Mutating a helical minibinder against a HicB-like antitoxin

Target, a HicB-like antitoxin domain-containing protein: MLYPVYIHPGDNKHAHGVTFPDFPGCFSAADSWEELPAKIQEAVELYFEGETMEIPPPTPLEELVQRPEFEGGVWMMVDIDFSRVRPKAVRINISLPEALVRRIDEYAKAHQMSRSGFLAKVAEEAMRKKHN

Starting binder, 65 residues: SDEIIRKFIRRLEDALRRFRRDLRQQAEERGNKDGISAEELARHAKFFDKVLRRLFERFLEALSQ

Structure prediction before any mutation:
Amino acid sequence: MLYPVYIHPGDNKHAHGVTFPDFPGCFSAADSWEELPAKIQEAVELYFEGETMEIPPPTPLEELVQRPEFEGGVWMMVDIDFSRVRPKAVRINISLPEALVRRIDEYAKAHQMSRSGFLAKVAEEAMRKKHN
Amino acid sequence: SDEIIRKFIRRLEDALRRFRRDLRQQAEERGNKDGISAEELARHAKFFDKVLRRLFERFLEALSQ
Repeated sequence: MLYPVYIHPGDNKHAHGVTFPDFPGCFSAADSWEELPAKIQEAVELYFEGETMEIPPPTPLEELVQRPEFEGGVWMMVDIDFSRVRPKAVRINISLPEALVRRIDEYAKAHQMSRSGFLAKVAEEAMRKKHN
Repeated sequence: SDEIIRKFIRRLEDALRRFRRDLRQQAEERGNKDGISAEELARHAKFFDKVLRRLFERFLEALSQ
């Protein structure tokens, strides 16, 4: 999926810096322009690693170019692959006790996640604890 | 060995510089007079922590070779 990123061009002494308008707190850098797509992909994968939040949609570039905080750099559209941190979802049918489903939904709502997001998170955590 | 250490130090310095820029830019978006909220700081620090952990892992891996 294509996302706009803002590049702060570097020089012989400084790497090219990357700002992500759609991913607050994420940053990246590369020593060369050719390395930027790979470094951007790595940073985004790290940003979403272990997170259950929904991936924000890209902000239209037409809006971003008008923001005053983006000055002196260049815009770049980068194709970002989320499949390693957000695998393609499949629809499944499951049966659970009704009282348990209510507890799951209450917990998920209180933590701003979906029922399926909660179930996926706890399943991955349980499988990751095999040597505990 | 000296090259591995210098590379690690440079990457650590770059990461810190990027983190400071990110915090400054966030404060500017809020009108810079209020600075950055504790919640915003925690979100930015969470990613920075992941970056640091990745840098240390790579450093230790390089030393083992």

The site centered on a target loop running from Pro24 to Phe27. Binder helix 1 lay across this loop and reached the target strand carrying His8, while helix 2 met the loop and the target helix bearing Glu42, Leu46 and Tyr47. All structures and binding effects here were inferred by computation, and none was observed experimentally. Each round mutated the best binder so far, called the reference.

1. The first round combined Ala15Trp, Arg21Leu, Arg43Tyr and Phe47Arg. Binder Phe47 had nestled among target Gly25, Cys26, Phe27, Leu46 and Tyr47, and Arg21 lay against target His8, while Ala15 and Arg43 only grazed the surface. The variant ranked far lower and could not be placed reliably on the target. Burying a charge at position 47 was a plausible cause, though the four mutations were not separated.

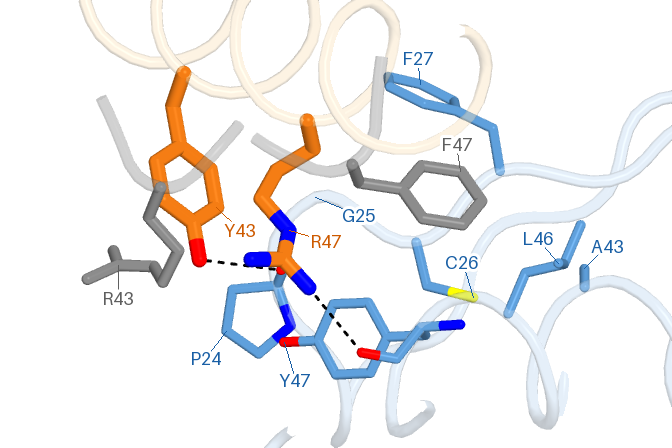
Phe47Arg and Arg43Tyr near target Pro24, Phe27 and Tyr47, with old side chains gray, new ones orange and target residues blue. The close-ups each come from a single predicted structure, whose polar contacts are dashed; the text counts only contacts that most of the models share.

2. Arg43Met, His44Tyr, Lys46Ala and Arg58Tyr all fell on helix 2. Arg43 had brushed target Pro24 and Tyr47, His44 rested on target Gly25, and Lys46 and Arg58 formed salt bridges with target Glu51 and Glu42, respectively. The set was computed to be strongly unfavorable. No dependable binding geometry emerged, but removing two positive partners of an acidic patch may have contributed.

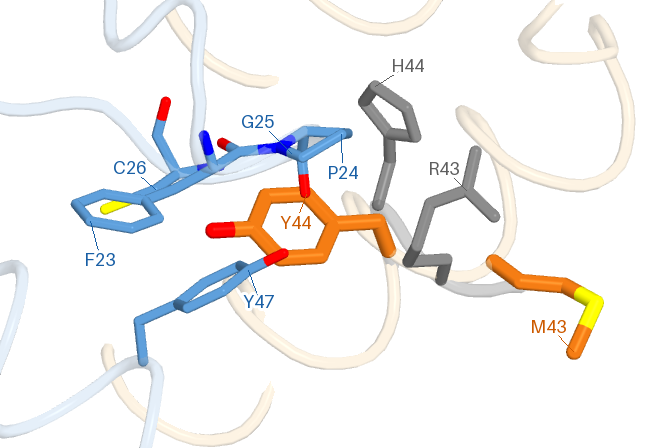
His44Tyr and Arg43Met, overlaid on the reference pose, near target Pro24, Gly25 and Tyr47.

3. Arg21Ile replaced a helix 1 side chain that leaned on target His8. It was predicted to strengthen binding, and the variant became the reference. Ile21 found no lasting partner, and binder Arg18 lost its hydrogen bond to the backbone of target Ala15, so the contacts did not explain the gain.

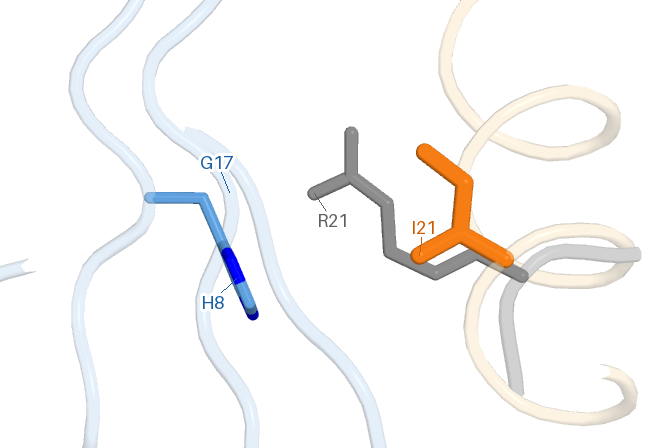
Arg21Ile beside target His8 and Gly17.

4. Phe19Tyr was paired with Lys50Arg. Phe19 had touched target Phe27, while Lys50, on helix 2, hydrogen-bonded to the backbone of target Leu46, Tyr47 and Glu49 and formed a salt bridge with target Glu51. The pair was expected to hurt badly. Both new residues kept those contacts, although binder Glu29 lost its packing with target Glu69. Perhaps lysine's compact ammonium group fitted the end of the target helix better, or the tyrosine hydroxyl was hard to accommodate.

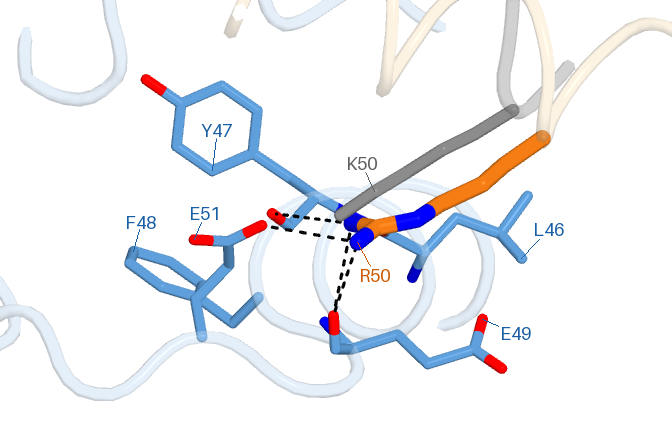
Lys50Arg with target Leu46, Tyr47, Glu49 and Glu51.

5. Arg17His and Arg18Met changed neighbors on helix 1. Arg17 had contacted target His14, and Arg18 lay against target Gly17 and Phe27 while hydrogen-bonding to target Thr19. This design ranked higher, and both mutations were carried forward. His17 kept the old contact, Met18 packed against target Gly17, Val18 and Phe27, and binder Ile21 now reached target His8. A flexible nonpolar chain probably suited this patch, although methionine's share of the gain was not isolated.

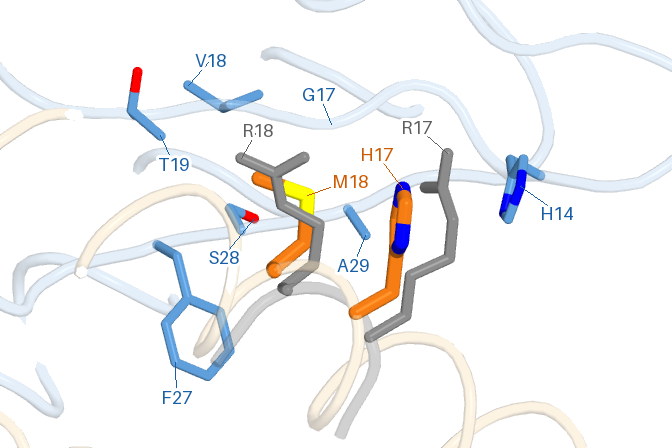
Arg18Met and Arg17His near target His14, Gly17, Val18 and Phe27.

6. Arg11Lys, Glu13Asp, Asp22Val and Gln25Glu came together. Arg11 had paired with target Asp31, Glu13 had no stable partner, Asp22 hydrogen-bonded to the backbone of target Gly25, and Gln25 contacted target Thr19, Glu69 and Phe70. The ranking hardly moved, so the reference stayed. Glu25 added a hydrogen bond to target His8 and Val22 reached target Phe27, but the salt bridge and backbone hydrogen bond disappeared. Gains and losses may have cancelled.

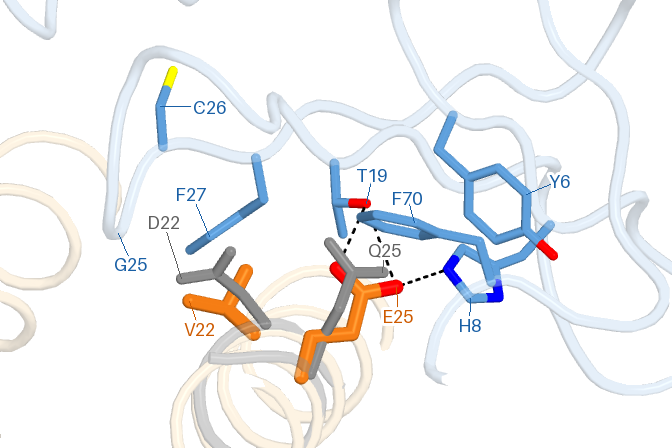
Gln25Glu and Asp22Val near target His8, Thr19, Gly25 and Phe27.

7. Leu12Val shortened a helix 1 residue that made no consistent contact with the target. It was computed to be neutral and was not kept. Valine made none either, as expected of a position outside the interface.

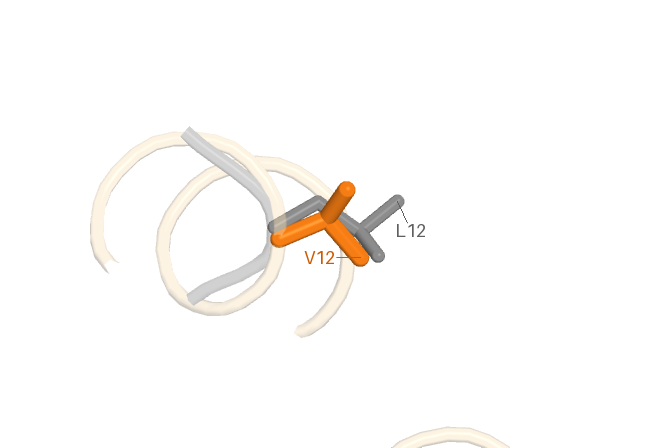
Leu12Val, with no target residue near enough to be drawn.

8. Ala15Ser and Phe19Leu altered two residues resting on target Phe27. Predicted binding was essentially unchanged, and the reference stood. Ser15 held its contact while Leu19 only skimmed the ring, suggesting that an aromatic side chain at position 19 was not essential.

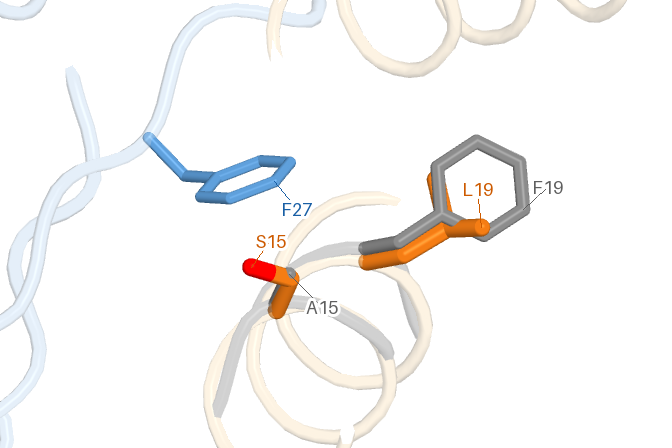
Ala15Ser and Phe19Leu around target Phe27.

9. Arg11Lys and Gln25Glu returned, now with Glu28Ile and His44Ala. Arg11 and Gln25 had the partners described in round 6, Glu28 scarcely reached target Glu69, and His44 lay on target Pro24 and Gly25, hydrogen-bonding to the latter's backbone. The combination was computed to be favorable and became the reference. Glu25 hydrogen-bonded to target His8 and Thr19, and Ile28 packed against target Pro68 and Glu69, while Lys11 and Ala44 made little or no contact. Since the two repeated mutations had belonged to a neutral set, the new packing at 28 or the smaller residue at 44 seemed the likelier cause.

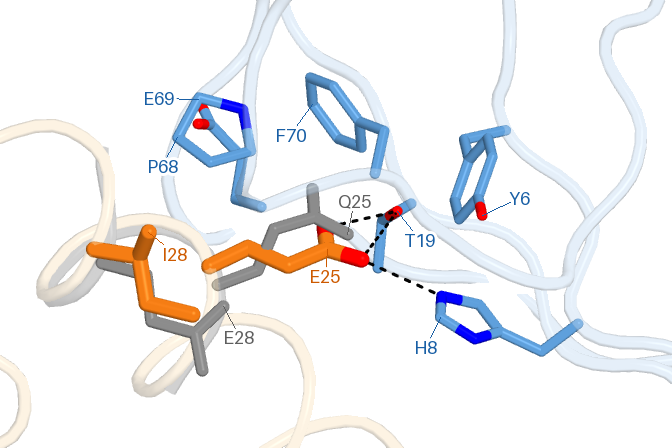
Gln25Glu and Glu28Ile near target His8, Thr19, Pro68 and Glu69.

10. Gln26Phe and Arg54Met changed one residue on each helix. Gln26 had sat against target Pro24, and Arg54 lightly touched target Glu42, Leu46 and Glu49. Together they were predicted to weaken binding greatly. Phe26 still met target Pro24 and Met54 packed against target Glu42 and Leu46, but binder Ile28 lost target Pro68. The bulky ring may have displaced helix 1, though this round could not assign the loss.

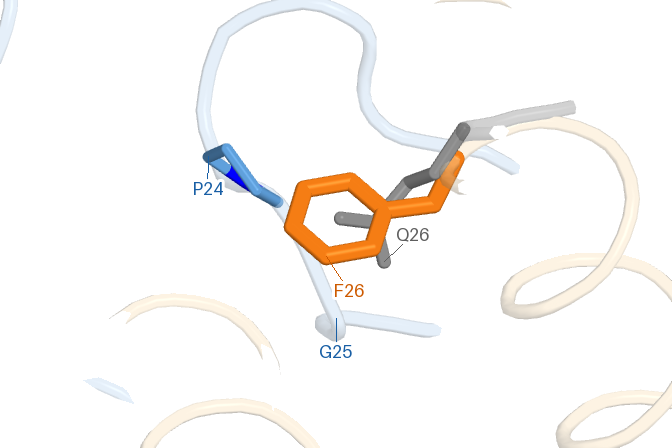
Gln26Phe beside target Pro24 and Gly25.

11. Asp22Val was tested alone, replacing the hydrogen-bond partner of target Gly25. It ranked level with the reference and was not adopted. Valine lay against target Gly25 and Phe27, while binder Phe19 and Gln26 lost their packing on that loop. Nonpolar contact apparently made up for what was given away.

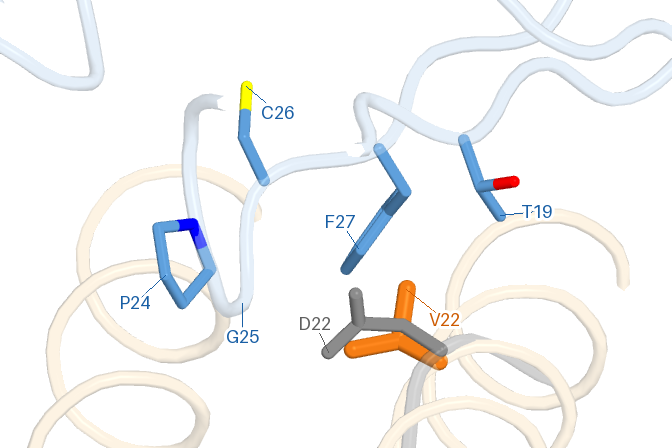
Asp22Val near target Gly25 and Phe27.

12. His17Tyr, Asp22Val, Glu29Arg and Phe48Tyr followed. His17 by now had no regular partner, Asp22 bonded to target Gly25, Glu29 formed a salt bridge with target Arg67, and Phe48 touched target Phe27. The set was expected neither to help nor to hurt, and was dropped. Tyr17 reached target His14, and Val22 and Tyr48 both met target Phe27. Arg29 packed against target Glu69 but faced the like charge of target Arg67, possibly offsetting the added contacts.

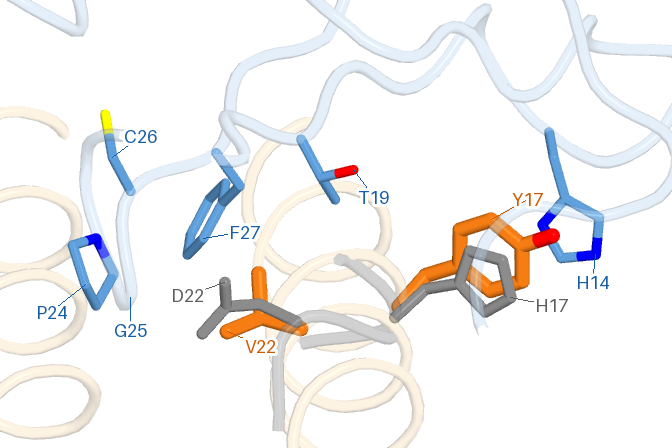
Asp22Val and His17Tyr near target His14, Gly25 and Phe27.

13. Gln26Phe was made by itself, at the contact with target Pro24. It ranked far below the reference. The ring kept that contact, but binder Glu25, Ile28 and Phe47 lost packing with target Thr19, Pro68 and Gly25, respectively. This mutation alone could therefore account for round 10, probably by wedging the surrounding surfaces apart.

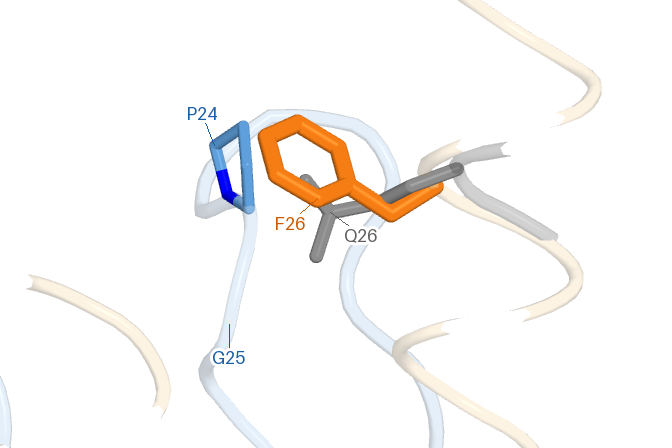
Gln26Phe with target Pro24 and Gly25.

14. Gln26Phe was joined by Phe48His, replacing residues that had touched target Pro24 and Phe27, respectively. The result was computed to be highly unfavorable. Phe26 stayed on the proline, binder Ile28 and Phe47 lost the same contacts as before, and His48 did not engage the target. With Phe26 already so costly, the histidine's own effect could not be judged.

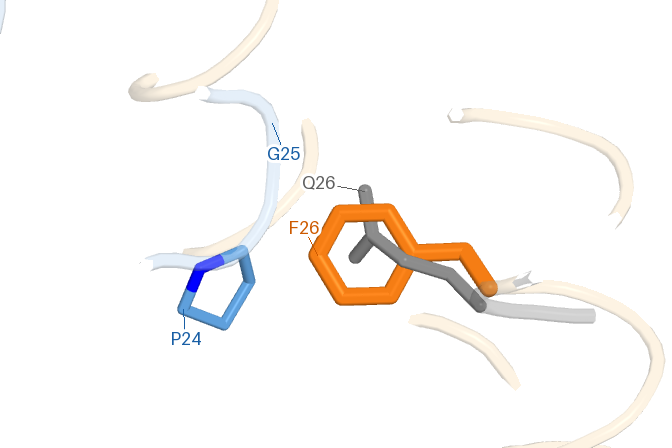
Gln26Phe next to target Pro24 and Gly25.

15. This round made Asp14Val, Glu25Tyr, Lys46His and Phe47Trp. Asp14 had sat near the like-charged target Asp31, Glu25 bonded to target His8 and Thr19, Lys46 paired with target Glu51, and Phe47 fitted between the target's loop and helix. Binding was predicted to weaken sharply. Val14 reached target Ala15, but Tyr25 lost both hydrogen bonds, His46 traded the salt bridge for a hydrogen bond, and Trp47 retained only target Gly25 and Tyr47. Poor fit of the larger rings was a likely explanation, though no mutation was isolated.

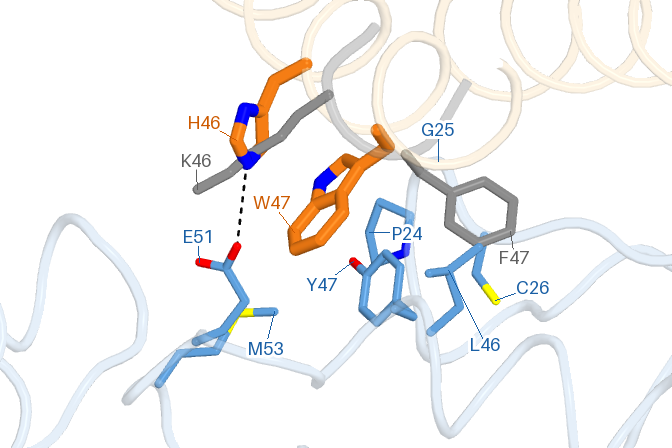
Phe47Trp and Lys46His near target Gly25, Leu46, Tyr47 and Glu51.

16. Arg10Lys, Asp22Val, Phe48Tyr and Asp49Ala were combined. The first three positions had contacted target Asp31, Gly25 and Phe27, respectively, while Asp49 had no persistent partner. The variant ranked about even, leaving the reference in place. Lys10 preserved the salt bridge, and Val22 and Tyr48 lay against target Phe27. Contacts gained and lost elsewhere appeared to balance.

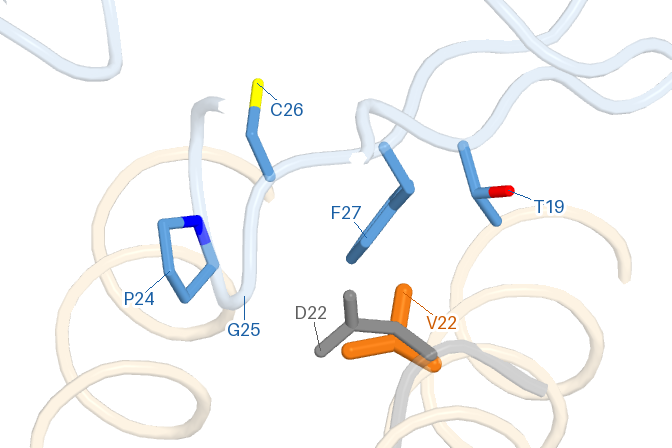
Asp22Val with target Pro24, Gly25 and Phe27.

The best design came from round 9 and ranked far higher than the start. It carried Arg11Lys, Arg17His, Arg18Met, Arg21Ile, Gln25Glu, Glu28Ile and His44Ala, and its interface was predicted with confidence.

Final binder: SDEIIRKFIRKLEDALHMFRIDLREQAIERGNKDGISAEELARAAKFFDKVLRRLFERFLEALSQ

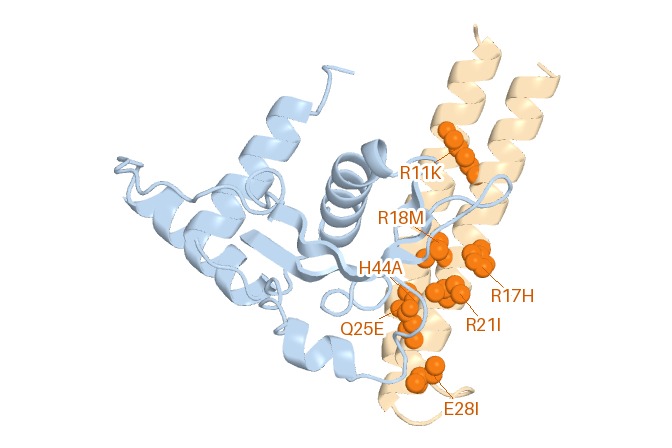
The final complex, with the target pale blue, the binder pale orange and side chains that differ from the start as orange spheres.

The predictions favored a nonpolar cluster around target Phe27, built from binder Ala15, Met18, Phe19, Phe47, Phe48 and Val51, with Phe47 also reaching the target helix. Along helix 1, they favored a design with isoleucine at 21 and 28, against target His8 and Pro68, and a hydrogen-bonding glutamate at 25. On helix 2, the best design kept positive Lys46, Lys50 and Arg58 facing target Glu51 and Glu42, with Lys50 also bonding to the target backbone. Valine was tolerated at 12 and 22, as were Ser15, Leu19 and Tyr48 within combinations. The clearest thing to avoid was phenylalanine at binder position 26. Less certainly, since they were only tested alongside other mutations, the predictions argued against arginine or tryptophan at 47, stripping the helix 2 salt bridges, and pairing Phe19Tyr with Lys50Arg.